Fitting a nanobody to a bacterial DUF86 domain-containing protein

A helical surface that mixes hydrophobic and charged side chains poses a double problem: a binder must cover the greasy parts while leaving polar groups with partners or access to water. A nanobody faced such a site on a bacterial DUF86 domain-containing protein.

Target sequence: MLDKERIQERLKTILRERSLLTDFVGISFEEFNNDKNIHEYYGTLHHLQIALQAVLDISQHITSQLLLGRYKKNREVFPLLAKKKIITKEISNKMEKAIGARNIFVHQYEDVDPKEIYNIIQNNLSDFDEFVSQIDKFLQRSS

Starting nanobody: DVQLQASGGGSVQAGGSLRLSCVASQNIDSINIIGWYRQVPGSQRERVALITGNLTDFAGSVEGRFTISRDNAKNSIYLQMNNLKPEDSAVYYCRAVGLLPYWGQGTQVTVSS

Co-folded model of the target and the binder:
């Protein structure tokens, strides 16, 4: 049985963390990657990690409770959700890529390419918004 | 280019209520996330509330006291603030979170003991 209340708390976590990244939209890469802003940069990694973990937690919970299939790597949950039309194939592909990048965040900042983080912030924050919307709609039709 | 303007601030005694308005320059249905923020001079802005679709999220310090409502016909979001405390005194701002950061003028809320 789906724990809808727990899923909704995870959705709120995504919204909170994603909203904090909006402050970095529209700045130049030179400013983003400036040594004077190093603590802010690590903050963006942390916010992305928390948001992506919440995406993963929701997806794993749904997959497990609805018996959608087996997977070996965490990112493989998203195709299972897409196959059942819980999320679109487009969002599934984007989240697979994002979760792959999240694994790099587990290492020291030296392993992370700042340009990849910058590009996610400038171009891909709406993917979180769409994931939240699709999961919320799924919860409503599952009542 | 969506611009959001906060208004409705004022002075109130502790325990009182105020309702702030956030009016959009264009169709509010196209805005994915609306945020309310507040700032005390000398401090960074803090998030007060977020709304998207049917989901709302509040900072712990205001949870249970503040609510949000949406009026799409007026392109408006309202922040209802009840049981106000002196620490709620700040300039309040609203913005569309999914767009470039626009802060506008804000609206002053002052809560006296």
């Amino acid at each position: 049985m789906l724990d809808k209340e727990r899923i909704q708390e995870r959705l709120k976590t995504i919204l909170r963390e994603r909203s904090l990244l909006t402050d970095f939209v529209g700045i130049s890469f030179e400013e983003f990657n400036n040594d004077k802003n190093i603590h802010e940069y690590y903050g963006t990694l942390h916010h992305l990690q928390i948001a992506l973990q919440a995406v993963l937690d929701i997806s794993q919970h749904i997959t497990s409770q609805l018996l959608l299939g087996r997977y070996k790597k965490n990112r493989e949950v998203f195709p299972l959700l897409a196959k059942k039309k819980i999320i679109t194939k487009e969002i599934s592909n984007k989240m697979e890529k994002a979760i792959g990048a999240r694994n790099i965040f587990v290492h020291q900042y030296e392993d992370v390419d700042p340009k990849e983080i910058y590009n996610i912030i400038q171009n891909n924050l709406s993917d979180f918004d769409e994931f939240v919307s699709q999961i919320d709609k799924f919860l409503q039709r599952s009542s | 280019d969506v611009q959001l303007q906060a208004s409705g601030g004022g002075s109130v005694q502790a325990g009182g209520s105020l309702r702030l308005s956030c009016v959009a320059s264009q169709n509010i249905d196209s805005i994915n996330i609306i945020g309310w923020y507040r700032q005390v001079p000398g401090s960074q802005r803090e998030r007060v509330a977020l709304i998207t679709g049917n989901l709302t999220d509040f900072a712990g310090s205001v949870e249970g006291r503040f609510t949000i409502s949406r009026d799409n016909a007026k392109n408006s979001i309202y922040l209802q603030m009840n049981n106000l405390k002196p620490e709620d005194s700040a300039v309040y701002y609203c913005r569309a979170v999914g767009l470039l950061p626009y802060w506008g003028q804000g609206t002053q809320v002052t809560v006296s003991s």

All structures and outcomes here were computed predictions, and real binding may differ. Each candidate was built from, and compared with, the best design so far, called the parent sequence. Mutations were always in the nanobody, and numbering was sequential along each chain rather than by an antibody scheme.

1. The first candidate had phenylalanine in place of Val97, a CDR3 residue that touched target Ser19 and made a backbone hydrogen bond to Thr22. It was predicted to bind worse and was dropped. The ring reached target Arg18, and binder Asn54 bonded to target Gln140, but these gains perhaps failed to repay the lost Thr22 bond.

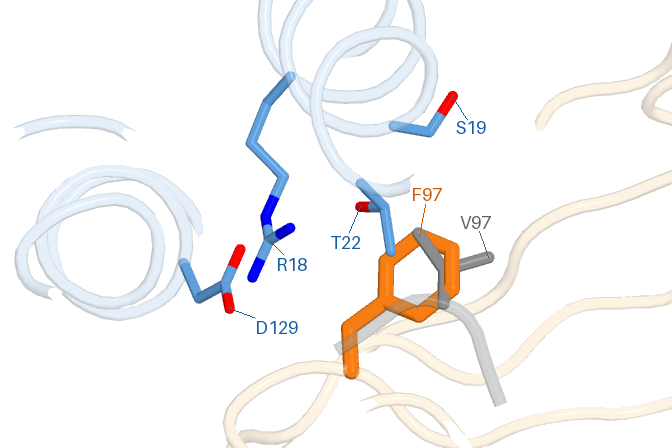
Phenylalanine (orange) in place of Val97 (gray), with target Arg18, Ser19 and Thr22 (blue). Here and below, any dashes link polar atoms that lie close in one sampled model; only those that persist from model to model count as bonds in the text.

2. Next came asparagine in place of Leu50, tryptophan in place of Asp57 and threonine in place of Leu99. In CDR2, Leu50 had touched target Leu15 and Ser19, and Asp57 had met target Lys12 and formed a salt bridge with Arg16; Leu99 lacked a steady partner. Predicted binding fell steeply, leaving no reliable placement. Lost packing or charge pairing could each have contributed.

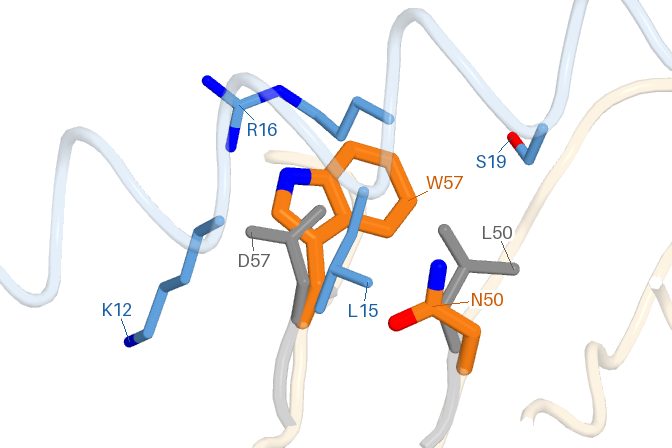
Tryptophan in place of Asp57 and asparagine in place of Leu50, overlaid on the parent pose near target Leu15 and Arg16.

3. This candidate combined leucine in place of Ile33, phenylalanine in place of Val97 and glycine in place of Pro101. Ile33, in CDR1, had touched target Leu15 and Asp129; Val97 had met target Ser19 and Thr22; Pro101 had grazed target Thr22 and Val25. Carrying all three, the nanobody was a stronger predicted binder and became the parent sequence. Leu33 and Phe97 both reached target Arg18, and binder Asn32 hydrogen-bonded to target Glu130. Since phenylalanine alone had hurt, its value apparently depended on the accompanying mutations.

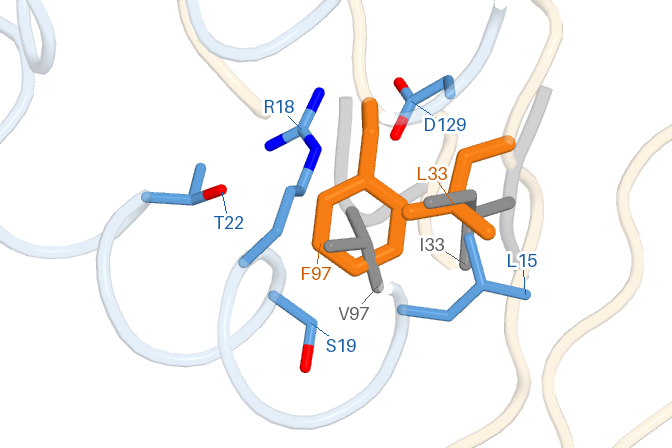
Leucine in place of Ile33 and phenylalanine in place of Val97, with target Leu15, Arg18 and Thr22.

4. Tyrosine was tried in place of Arg95, which touched target Thr22 and formed a salt bridge with Asp23. The modelled complex seemed far looser, with no dependable arrangement. A rigid, neutral ring probably suited this acidic spot poorly.

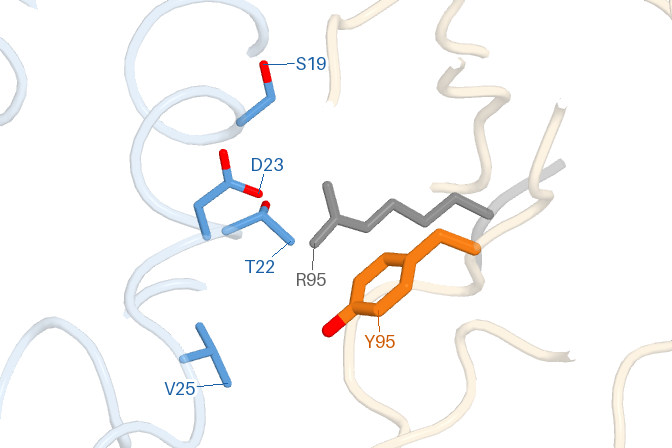
Tyrosine in place of Arg95, with target Thr22 and Asp23.

5. Proline went in place of Asp57, the partner of target Lys12 and Arg16. This made for a much worse predicted binder, whose position was uncertain. Proline removed a negative charge and may also have strained the backbone.

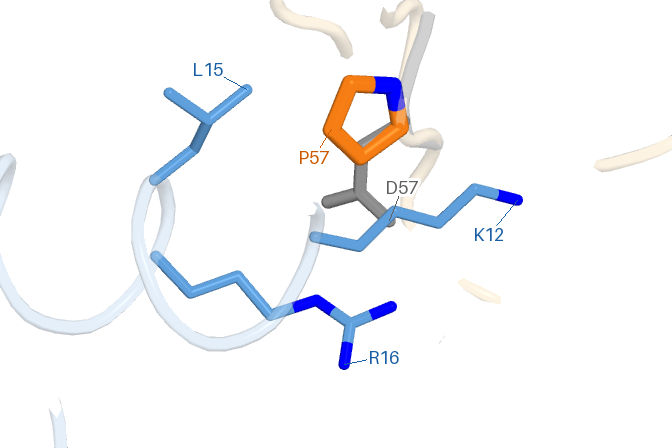
Proline in place of Asp57, overlaid on the parent pose near target Lys12 and Arg16.

6. Lysine was put in place of Arg95, the CDR3 contact for target Thr22 and Asp23. The candidate was expected to bind about equally well, so the parent sequence stayed. Lysine kept the Thr22 contact without the salt bridge, suggesting that a flexible, positive side chain mattered more than that particular bond.

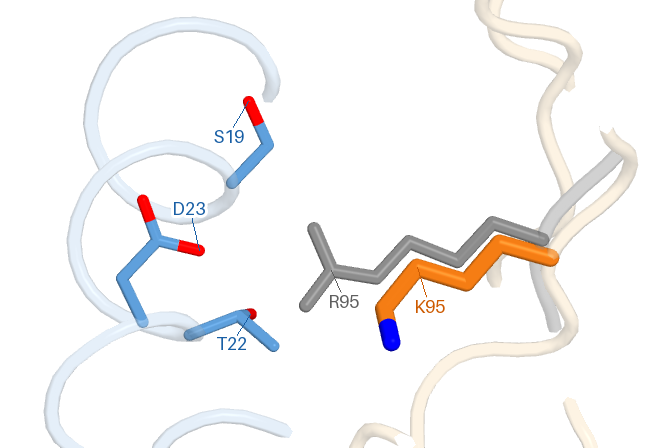
Lysine in place of Arg95, with target Thr22 and Asp23.

7. Tyrosine went in place of Phe97, which lay against target Arg18, Ser19 and Thr22. Computed binding dropped sharply, and no trustworthy geometry emerged. The only addition was a hydroxyl, which perhaps lacked room or a hydrogen-bond partner.

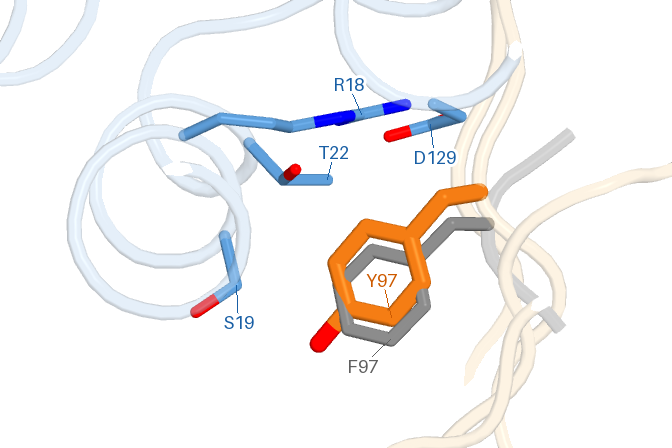
Tyrosine in place of Phe97, with target Arg18, Ser19 and Thr22.

8. Glycine was tried in place of Asp57, beside target Lys12 and Arg16. Carrying it, the nanobody was predicted to be far weaker than the parent sequence and could not be placed reliably. Glycine and proline have opposite effects on flexibility, so their shared loss of the carboxylate seemed the likelier cause.

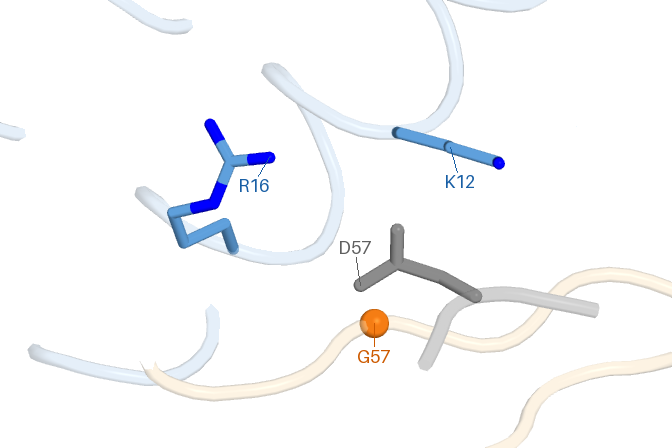
Glycine in place of Asp57, with target Lys12 and Arg16.

9. This candidate had proline in place of Leu33, methionine in place of Leu55 and phenylalanine in place of Gly101. Leu33 had touched target Leu15, Arg18 and Asp129; Leu55, target Leu11 and Lys12; and Gly101, only lightly, target Thr22. The predicted complex seemed much looser, its contacts unresolved. Loop distortion or crowding was plausible, but no mutation could be singled out.

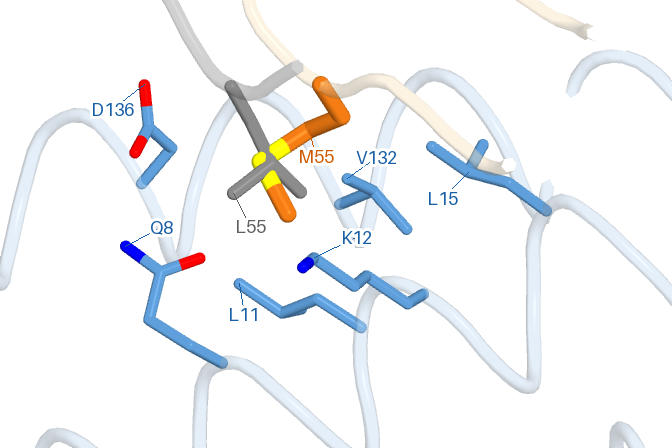
Methionine in place of Leu55, with target Leu11, Lys12 and Leu15.

10. Glutamine went in place of Leu99, a CDR3 residue that only brushed target Val25. This made for a better predicted binder and was carried forward. Gln99 hydrogen-bonded to the target backbone at Ile121, Gln122 and Leu125, while binder Gly98 gained a backbone bond to target Arg18. The amide probably exploited polar groups that leucine could not satisfy.

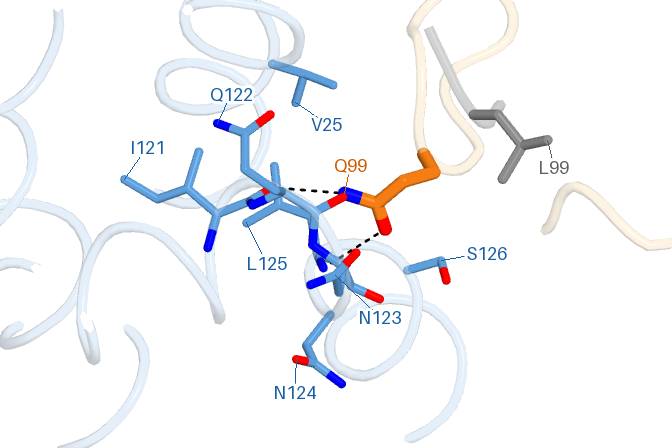
Glutamine in place of Leu99, with target Val25, Ile121, Gln122 and Leu125.

11. Lysine in place of Leu33 came with phenylalanine in place of Leu50 and asparagine in place of Thr52. All three old residues had touched target Leu15. The candidate was predicted to bind far worse, with no settled orientation. Adding charge, bulk and polarity together may have spoiled the packing around that leucine.

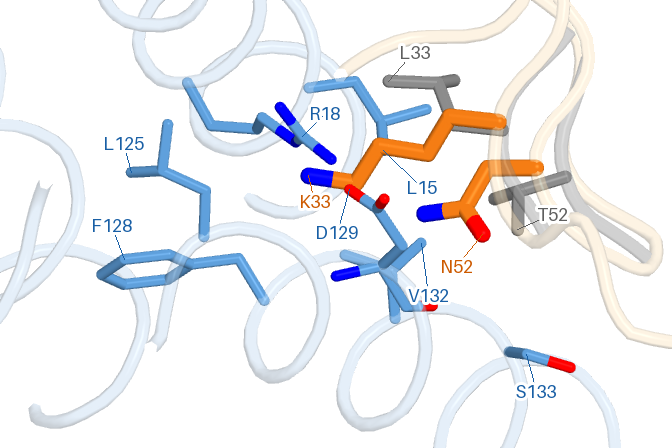
Lysine in place of Leu33 and asparagine in place of Thr52, overlaid on the parent pose near target Leu15, Asp129 and Val132.

12. Next were glycine in place of Thr52, leucine in place of Thr56 and tryptophan in place of Phe97. Thr52 had touched target Leu15 and Val132, Thr56 had skimmed target Lys12, and Phe97 had covered target Arg18, Ser19 and Thr22. Expected binding plunged, and the interface was undefined. An oversized ring would fit the earlier tyrosine result at 97, although the other mutations could share the blame.

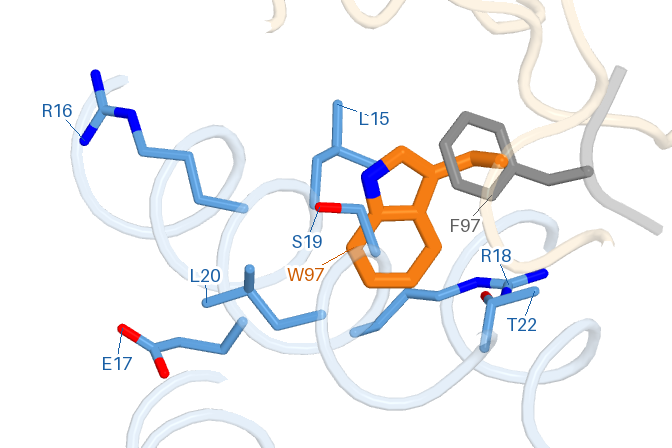
Tryptophan in place of Phe97, overlaid on the parent pose near target Arg18, Ser19 and Thr22.

13. Isoleucine went in place of Leu55, a CDR2 residue that touched target Leu11 and Lys12 and made a backbone hydrogen bond to Asp136. Carrying it, the nanobody was a stronger computed binder and became the parent sequence. Packing extended to target Leu15, Val132 and Asp136, although that hydrogen bond disappeared and binder Asp57 left target Lys12. Branching nearer the backbone apparently fitted this hydrophobic patch better.

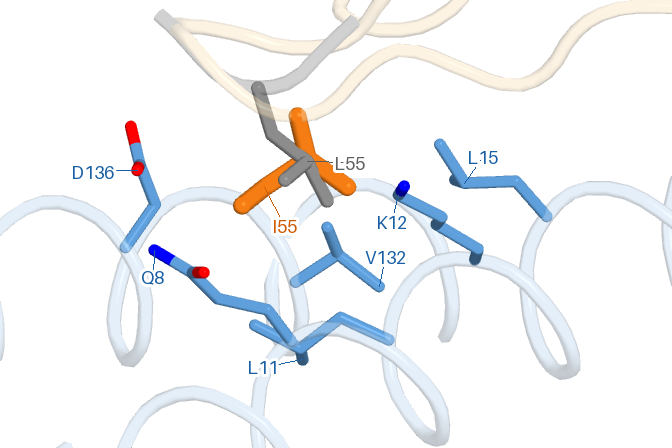
Isoleucine in place of Leu55, with target Leu11, Leu15, Val132 and Asp136.

14. Leucine was tried in place of Thr52, which now touched target Leu15, Val132 and Ser133. The modelled complex seemed about as tight, and threonine was retained. Leucine added target Asp129 and binder Asp57 regained target Lys12, but binder Asn32, Ile55 and Gln99 lost contacts, perhaps cancelling the gains.

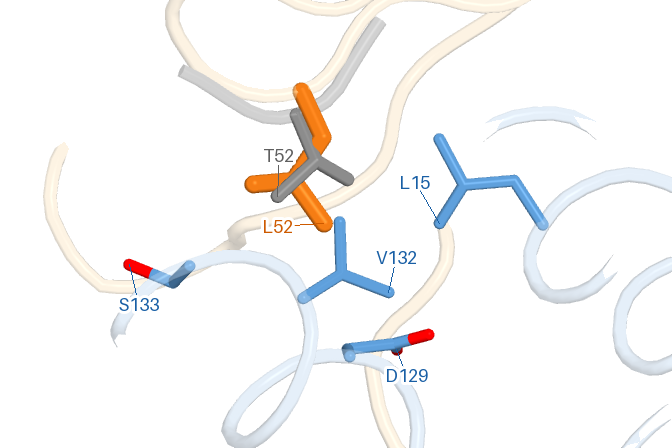
Leucine in place of Thr52, with target Leu15, Asp129, Val132 and Ser133.

15. This candidate carried isoleucine in place of Leu33 and arginine in place of both Ile55 and Gly98. Leu33 and Gly98 had contacted target Arg18, while Ile55 had covered the patch around target Leu11. Together the mutations made for a far worse predicted binder, without a credible docking. The arginines may have been crowded, or repelled by target Lys12 and Arg18, though neither was tested alone.

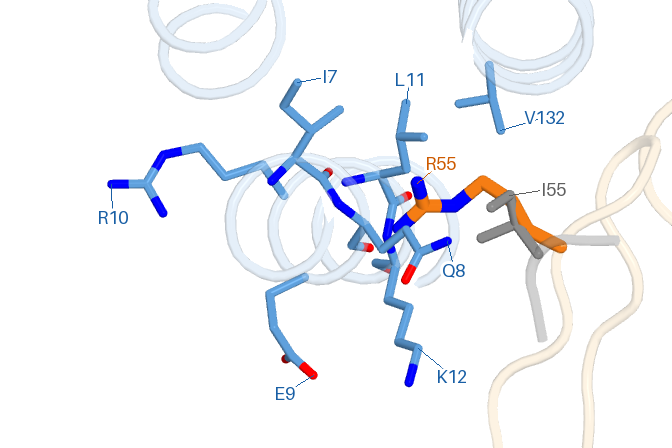
Arginine in place of Ile55, overlaid on the parent pose near target Leu11, Lys12 and Val132.

16. Serine went in place of Asn54, a CDR2 residue hydrogen-bonded to target Gln140 and, through the backbone, Asp136. The candidate was predicted to bind much the same and was not adopted. Serine kept both bonds and added another to Asp136, suggesting that either small polar residue sufficed.

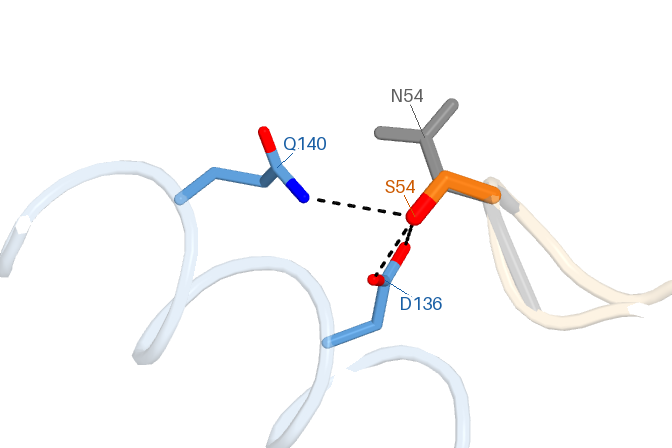
Serine in place of Asn54, with target Asp136 and Gln140.

17. Leucine was put in place of Gly101, which scarcely reached target Thr22. Predicted binding went down sharply. Leucine added no real contact, while binder Gly98 lost its bond to target Arg18, and Gln99 its bonds to target Ile121 and Gln122. Glycine probably allowed a CDR3 shape that positioned those neighbours.

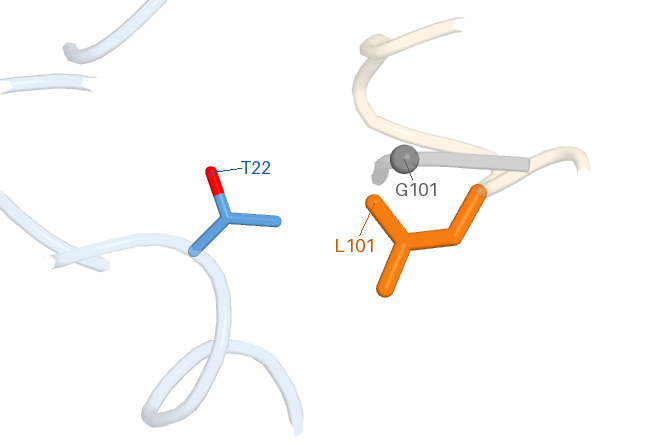
Leucine in place of Gly101, with target Thr22.

The best design was candidate 13, predicted to bind far better than the start, with a well-defined interface. It had accumulated Leu33, Ile55, Phe97, Gln99 and Gly101.

Final nanobody: DVQLQASGGGSVQAGGSLRLSCVASQNIDSINLIGWYRQVPGSQRERVALITGNITDFAGSVEGRFTISRDNAKNSIYLQMNNLKPEDSAVYYCRAFGQLGYWGQGTQVTVSS

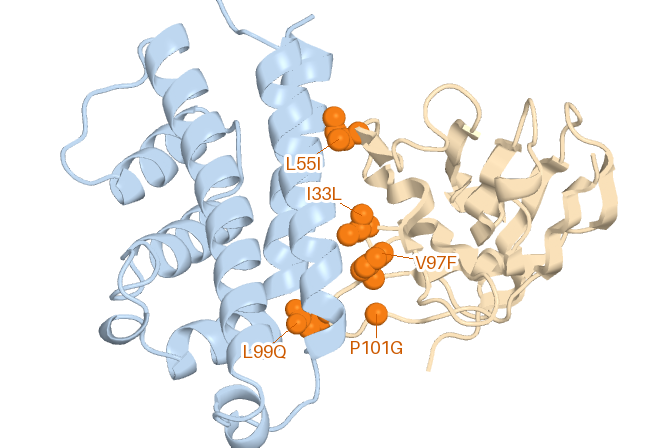
The final complex, with the target pale blue, the nanobody pale orange and side chains differing from the start as orange spheres.

The predictions favored aliphatic packing around target Leu11, Leu15 and Val132, supplied by binder Leu33, Leu50 and Ile55, with threonine or leucine at 52. Around this core they favored aspartate at 57 facing target Arg16, arginine or lysine at 95 near target Asp23, a small polar residue at 54, and glutamine at 99 to bond with the target backbone. Phenylalanine at 97 was favored in company with Leu33 and Gly101, but not alone. The changes to avoid were removing the acid at 57, placing tyrosine at 95 or 97, and putting leucine at 101. Positive charge in the hydrophobic core also looked unfavorable, although that evidence came only from combined mutations.